User: The target is a catechol 2,3-dioxygenase-like enzyme of the lactoylglutathione lyase family, from Alphaproteobacteria, possibly a single domain of it. The binder is an 87-residue minibinder.

Target: MTRLVGPLRQVGIIVDDIDAAMLHWTHVVGVGPFVVFRNLEFDEDYHYRGTRAKPPVTSIAVGHSAGLQVEIIQQHNDAPSAYRDFLAAGRTGLQHVSTWCDDPAQYDSARQRLLDQGLTLVHEGRAAGGPCRFAYFSGAGEAWPQIEISEALIPSVKPLSDFLIAQAAIWDGTNPILDINAVIPLIYGEPDA

Starting binder: MPDEIQAVYDKERKKFFINVNKDKDYSLTLKTDEDGNIKSFEAKIKKAKVSGSVELDSSGKSVKIIGDYRISVVERNGIVFIRIKRI

The predicted pose of the binder on its target:
Amino acid sequence: MTRLVGPLRQVGIIVDDIDAAMLHWTHVVGVGPFVVFRNLEFDEDYHYRGTRAKPPVTSIAVGHSAGLQVEIIQQHNDAPSAYRDFLAAGRTGLQHVSTWCDDPAQYDSARQRLLDQGLTLVHEGRAAGGPCRFAYFSGAGEAWPQIEISEALIPSVKPLSDFLIAQAAIWDGTNPILDINAVIPLIYGEPDA
Amino acid sequence: MPDEIQAVYDKERKKFFINVNKDKDYSLTLKTDEDGNIKSFEAKIKKAKVSGSVELDSSGKSVKIIGDYRISVVERNGIVFIRIKRI
Repeated sequence: MTRLVGPLRQVGIIVDDIDAAMLHWTHVVGVGPFVVFRNLEFDEDYHYRGTRAKPPVTSIAVGHSAGLQVEIIQQHNDAPSAYRDFLAAGRTGLQHVSTWCDDPAQYDSARQRLLDQGLTLVHEGRAAGGPCRFAYFSGAGEAWPQIEISEALIPSVKPLSDFLIAQAAIWDGTNPILDINAVIPLIYGEPDA
Repeated sequence: MPDEIQAVYDKERKKFFINVNKDKDYSLTLKTDEDGNIKSFEAKIKKAKVSGSVELDSSGKSVKIIGDYRISVVERNGIVFIRIKRI
């Protein structure tokens, strides 16, 4: 008997004001620092409930409480999505939990296992045409957070979460929102001589 | 609007994880050989266009000056960081 793919690595928080949410999580809860990606278009190969659909445009902020990522999402357009469904039901807050895969076979196996267990595929795609697939699943009704599986442990993506985990471990509460353009060279580049 | 491009490219999957350029004002295109090694790039930064070859040294690095731009490329473990910045 095995777990789905591994431990839960992320909680997903759907909001109508990502900047206010980041202030709450950094100042009240004490989770930080965050990086934010604003106005990301999902890849055109996006499916909502099994049918190709208009992709969401979202802003996404990520920060860490040790190994657990807090992902805050604000959707900006009216495209059909798990996020739009949640907001249309009058809800904000905890929408999903996520487990992370490091290779395509693990992802494909997990996706099939959730379908075999009778969960409904709500939406799936790739953010910004990138290398990381994601898929969201719901059970009967919508009483529980949705389950996301994601290829977030692949070598091109994992270093961002590793960096944020390390930053969270030493964070003193200042500079709560990091400039992504300053962070990218620290993670993936070399210092100038 | 910065006079630079920063991009993170996944060599195995041949996709950008991070690419600041998804509109007509900024773009980055890479050309690779059959093994996926980067051979050249073409970039647009606002109205400027810059292109050139890429030859990584034994540590996986390349730095070039082309016109008014510094082009830095770092490859580690199949992940390629590209920065094109006006000097």

What is the site like?

Reply: It combines target loops around P131 and S156 with a helical stretch from I180 to Y188, followed by G189 and E190. The binder meets it mainly with side chains from its strands. All structures and binding effects here are computed, and experiments would be needed to confirm them. Each step builds on and is compared with the incumbent, the best design so far.

User: What does Q6->E + R70->K do to the binder?

Reply: It is predicted to bind much more weakly. Q6, on strand 1, touches target P185 and hydrogen-bonds to the N181 backbone. Glutamate cannot donate that bond, which may explain why the binder shifts and loses contacts around target E190. Position 70 makes no lasting contact either way.

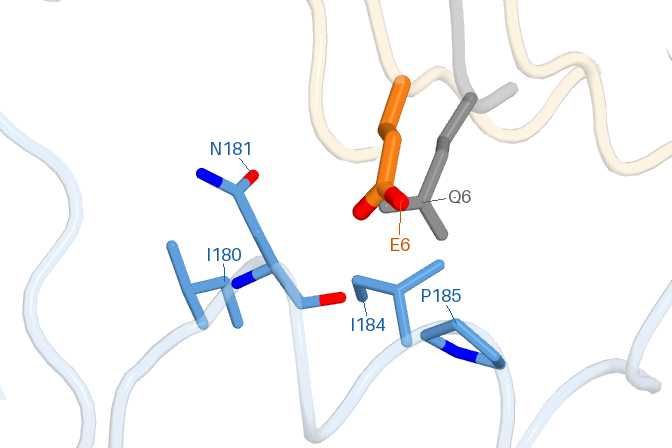
Q6->E beside target N181 and P185, with the old side chain gray, the new one orange and target residues blue. Throughout, dashed lines are the polar contacts of just the one model drawn; only those that persist from model to model count as bonds in the text.

User: And V8->G + F16->Y?

Reply: Much weaker binding is predicted, with no reliable placement of the binder. Glycine removes the side chain resting against target Y188 and may loosen strand 1. F16 only grazes the target's G129 to P131 loop, but its share of the loss is unknown.

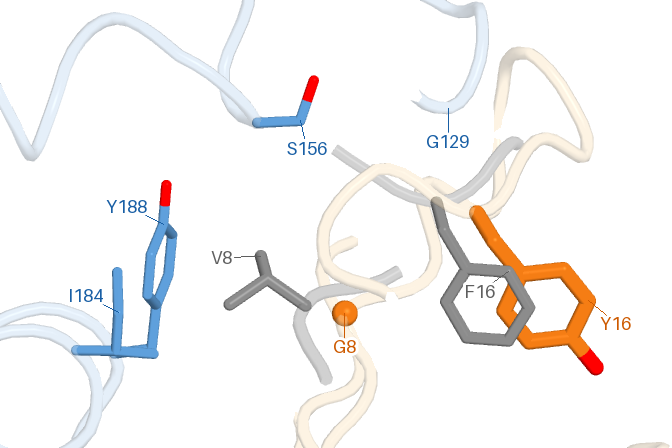
V8->G + F16->Y with target G129, S156, I184 and Y188.

User: How about D10->E + F81->L?

Reply: That pair is expected to bind far more weakly. E10 keeps the hydrogen bond to target S156 and adds one to its backbone. On strand 8, however, F81 lies against target I184, P185, Y188 and G189, a patch that leucine only skims. Losing the broad ring is the likelier cause.

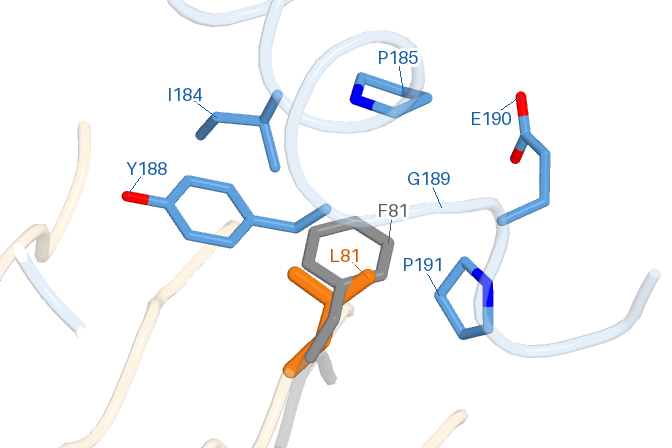
F81->L beside target I184, P185, Y188 and G189.

User: What happens with V8->A + R83->S?

Reply: Predicted binding falls sharply, and the binder's position becomes uncertain. R83 only brushes target P185, so shortening the side chain that meets target Y188 is a plausible reason, though the edits are not separated.

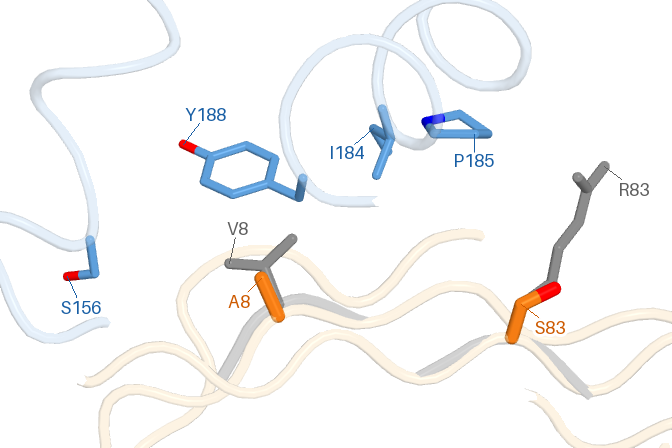
V8->A + R83->S overlaid on the incumbent's pose, near target P185 and Y188.

User: And V8->L + R70->T?

Reply: This is also predicted to bind much more weakly. L8 keeps target Y188 and reaches I184, while position 70 still has no steady partner. Binder F17 loses target L160, so the extra bulk may disturb neighboring packing.

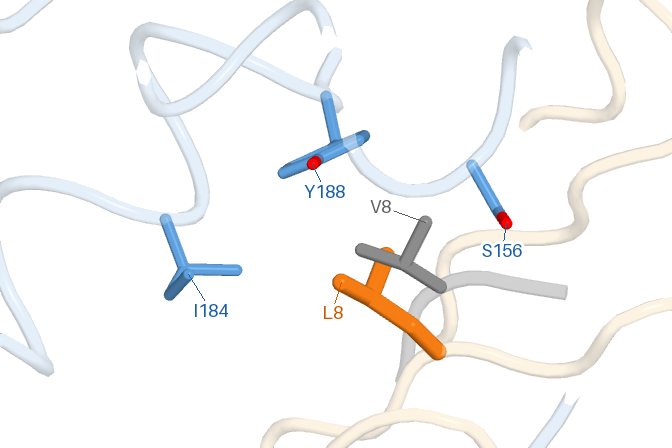
V8->L with target S156, I184 and Y188.

User: What about K15->E + I79->N?

Reply: The prediction is far weaker binding, without a trustworthy pose. K15 sits near the target's positive R126, so glutamate looks attractive, but the lysine also lies along G130 and P131. Asparagine puts a polar group where I79 meets target P155, S156 and Y188. Disrupting either fit could outweigh any charge benefit.

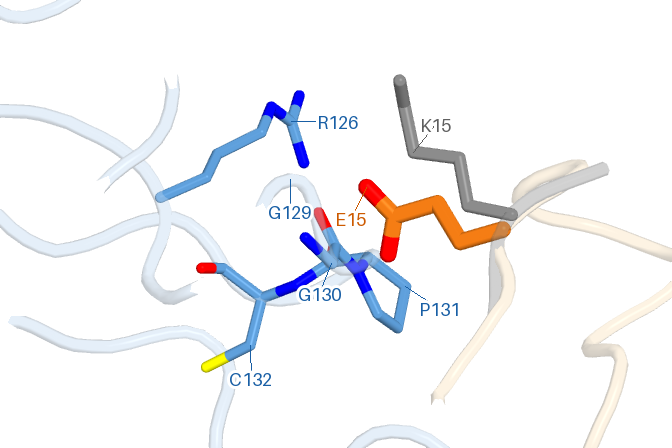
K15->E overlaid on the incumbent's pose, near target R126, G130 and P131.

User: What does Q6->L + I18->F give?

Reply: A design predicted to bind more tightly, which becomes the incumbent with both edits. On strand 2, I18 touches only target I184, whereas phenylalanine also reaches F37 and I180. L6 gives up a hydrogen bond but rests against target N181 and P185. Covering more hydrophobic surface probably helps, though neither edit can be credited alone.

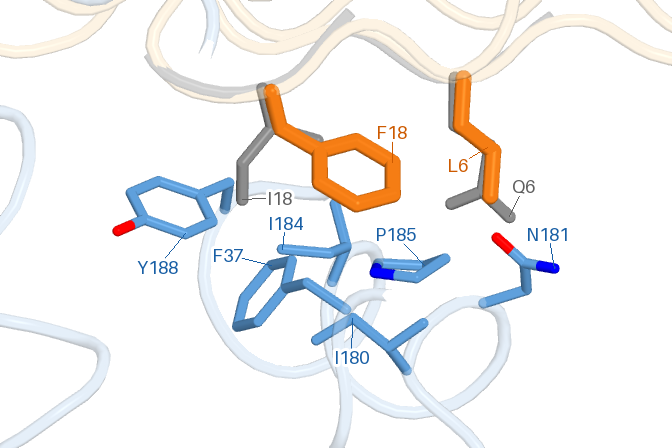
Q6->L + I18->F with target F37, I180, N181, I184 and P185.

User: How does R13->S + I79->K fare?

Reply: It is modelled as binding much more weakly, and no dependable arrangement emerges. Serine is probably too short to replace the loop residue R13 against target P131 and I154, and lysine brings a charge to the largely nonpolar spot by target P155 and Y188.

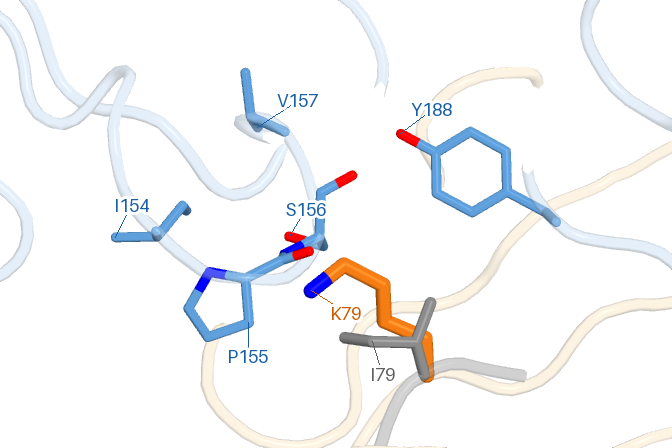
I79->K overlaid on the incumbent's pose, near target P155, S156 and Y188.

User: And R13->F + K15->W?

Reply: Predicted binding is far weaker. F13 keeps target P131 but loses I154, and W15 keeps G130 and P131 while leaving R126. Binder D10 and F17 both lose target P131, suggesting that the two rings together crowd this loop.

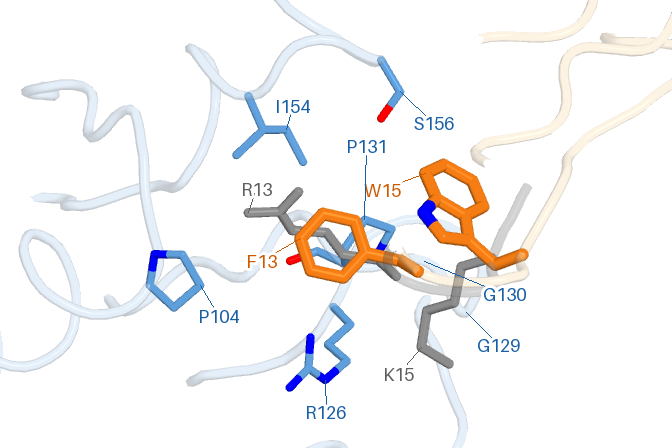
R13->F + K15->W with target R126, G130, P131 and I154.

User: What about I79->A + F81->K?

Reply: This variant is expected to bind much more weakly. A79 retains only target S156. K81 hydrogen-bonds to the target's G189 backbone but gives up I184 and P185. A polar bond seems a poor exchange for strand 8's hydrophobic cover.

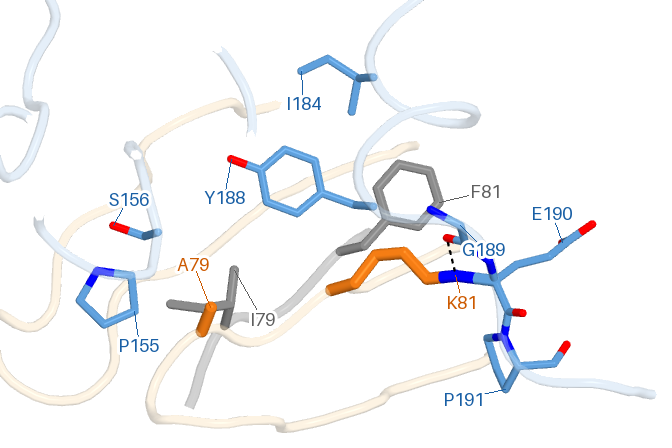
I79->A + F81->K with target P155, S156, I184, Y188 and G189.

User: And F18->Y + K61->E?

Reply: Predicted binding is about the same, so the incumbent stays. Y18 keeps the ring's contacts and adds a hydrogen bond to target N181, while position 61, on strand 6, loses its salt bridge to target E190. The effects may both be small, or they may cancel.

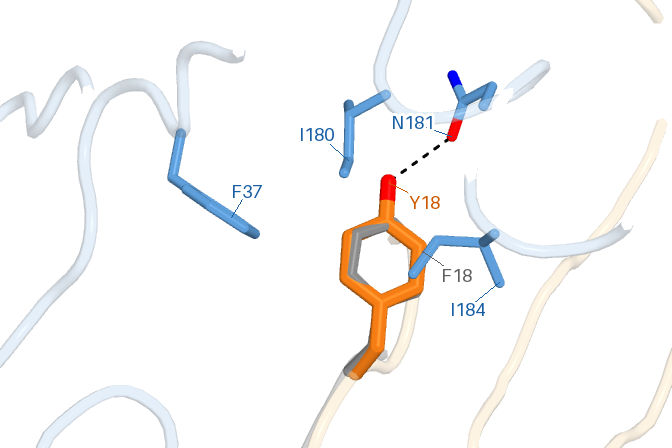
F18->Y among target F37, I180, N181 and I184.

User: What follows from L6->V + D10->N?

Reply: The design is predicted to bind far more weakly. V6 trades target N181 for I184. N10 loses aspartate's contacts with target P131 and S156, including the hydrogen bond, and bonds to the G129 backbone instead. The binder shifts, hinting that the link to S156 helps hold it in place.

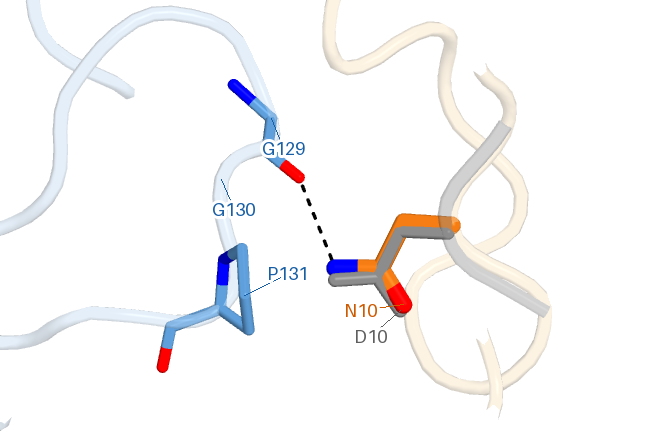
D10->N near target G129, G130 and P131, with the old binder overlaid on the new pose.

User: How about K61->E + V74->M?

Reply: Expected binding is essentially unchanged, and neither edit is kept. On strand 7, M74 touches target G189 where valine touches E190. The salt bridge from binder K61 again disappears without a clear cost, so it looks dispensable.

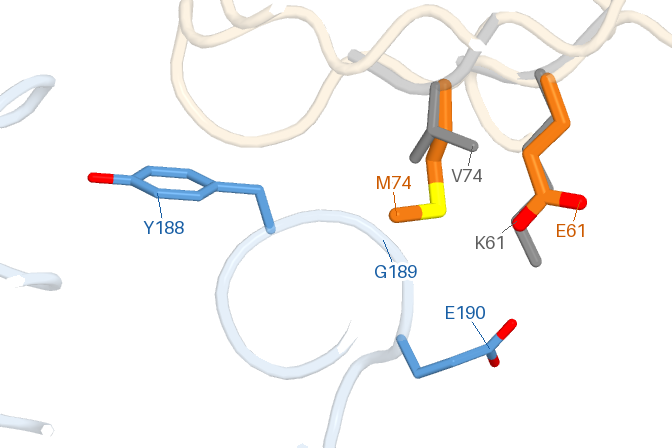
K61->E + V74->M with target Y188, G189 and E190.

User: And R13->I + F81->L?

Reply: Much weaker binding is predicted. I13 holds target P131 but not I154, and L81 holds Y188 and G189 but not I184 or P185. Both patches lose coverage, and either could account for the drop.

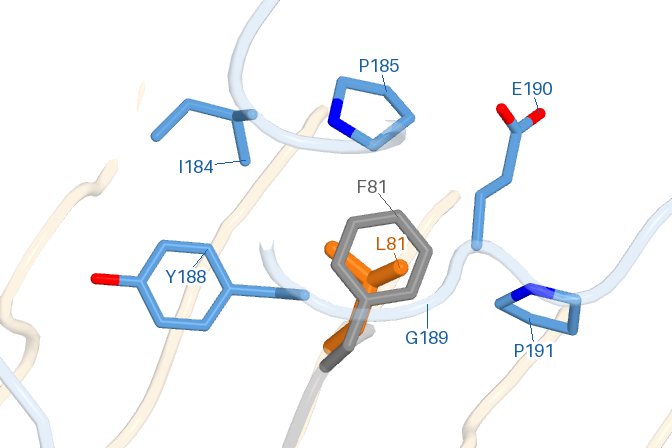
F81->L near target I184, P185, Y188 and G189.

User: What does R76->K + I79->L do?

Reply: Although both edits are conservative, the design is predicted to bind far more weakly. R76, on strand 7, hydrogen-bonds to the target backbone at Y188 and G189, while lysine finds no stable partner. L79 loses target P155. Arginine's forked donor group and isoleucine's shape may both matter.

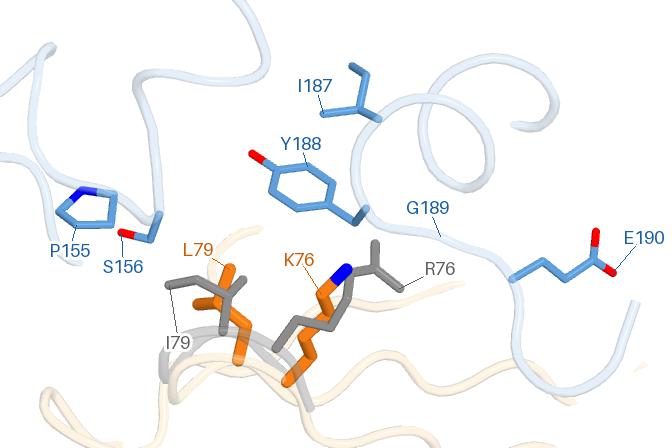
R76->K + I79->L with target P155, S156, Y188 and G189.

User: And R13->Y + V20->S?

Reply: This one is predicted to bind more tightly, and both edits pass into the new incumbent. Y13 keeps target P131 and I154 and adds P104, and aromatic rings generally sit well against prolines. In a binder loop, S20 just brushes target N181, where valine has no steady contact. Tyrosine is the likelier contributor, but it is not isolated, and the earlier phenylalanine, paired with W15, reaches only P131.

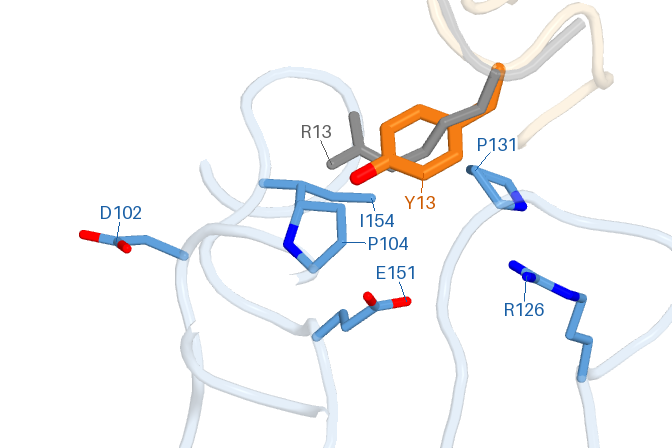
R13->Y with target P104, P131 and I154.

User: What about K61->Q + F81->D?

Reply: Predicted binding drops steeply. Q61 swaps the salt bridge to target E190 for contact with P191, and D81 hardly reaches Y188 and G189. Since that bridge seems expendable, replacing the ring with a small charged group probably does most of the damage.

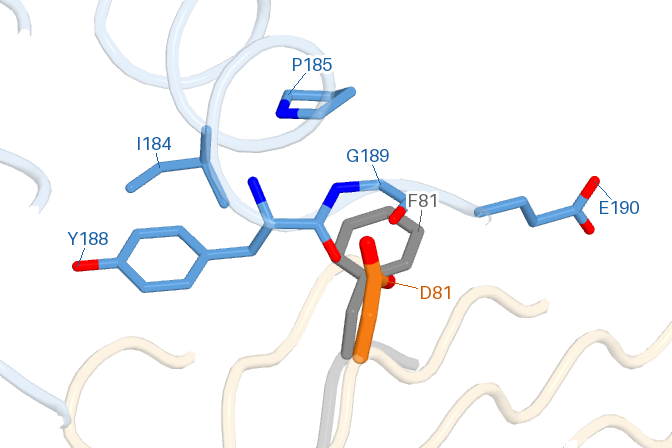
F81->D beside target I184, P185, Y188 and G189.

User: And F17->I + F81->L?

Reply: It is predicted to bind more weakly. On strand 2, I17 keeps target S156 and Y188 and gains P131, but loses V157 and L160. L81 contacts target E190 and P191 in place of I184 and P185. Both smaller side chains seem to cover the target's helices less well.

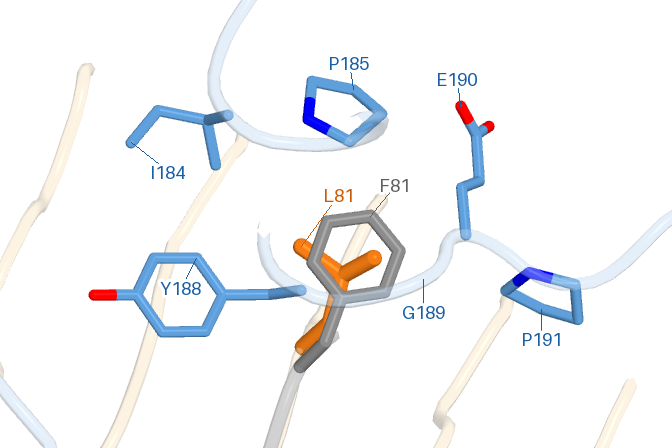
F81->L with target I184, P185, Y188, E190 and P191.

User: Which design is best overall?

Reply: The one carrying Q6->L + R13->Y + I18->F + V20->S. It is predicted to bind more tightly than the start, with a confidently modelled interface.

Final binder: MPDEILAVYDKEYKKFFFNSNKDKDYSLTLKTDEDGNIKSFEAKIKKAKVSGSVELDSSGKSVKIIGDYRISVVERNGIVFIRIKRI

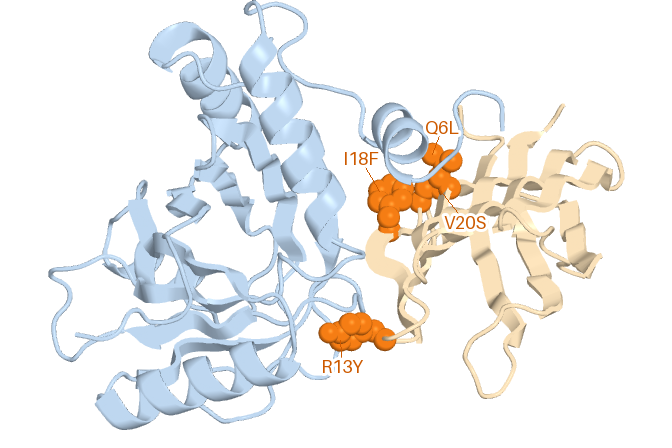
The final complex, with the target pale blue, the binder pale orange and side chains that differ from the start as orange spheres.

User: What does this target want from a binder?

Reply: The predictions favor broad hydrophobic coverage with a few precise hydrogen bonds, though paired edits leave individual roles inferred. Binder V8, F17, I79 and F81 surround target Y188, with beta-branched side chains favored at 8 and 79 and phenylalanine at 17 and 81. An aromatic ring at binder position 18 extends the cover to target F37 and I180, L6 meets target P185, and Y13 spans target P104, P131 and I154.

Among the binder's polar residues, the predictions favor keeping D10 against target S156, R76 against the target's Y188 and G189 backbone, and K15 along target G130 and P131 despite the nearby like charge. The salt bridge to target E190 appears optional. They argue against resizing binder V8, putting smaller or polar side chains at 79 or 81, and assuming that a similar residue will fit the same way.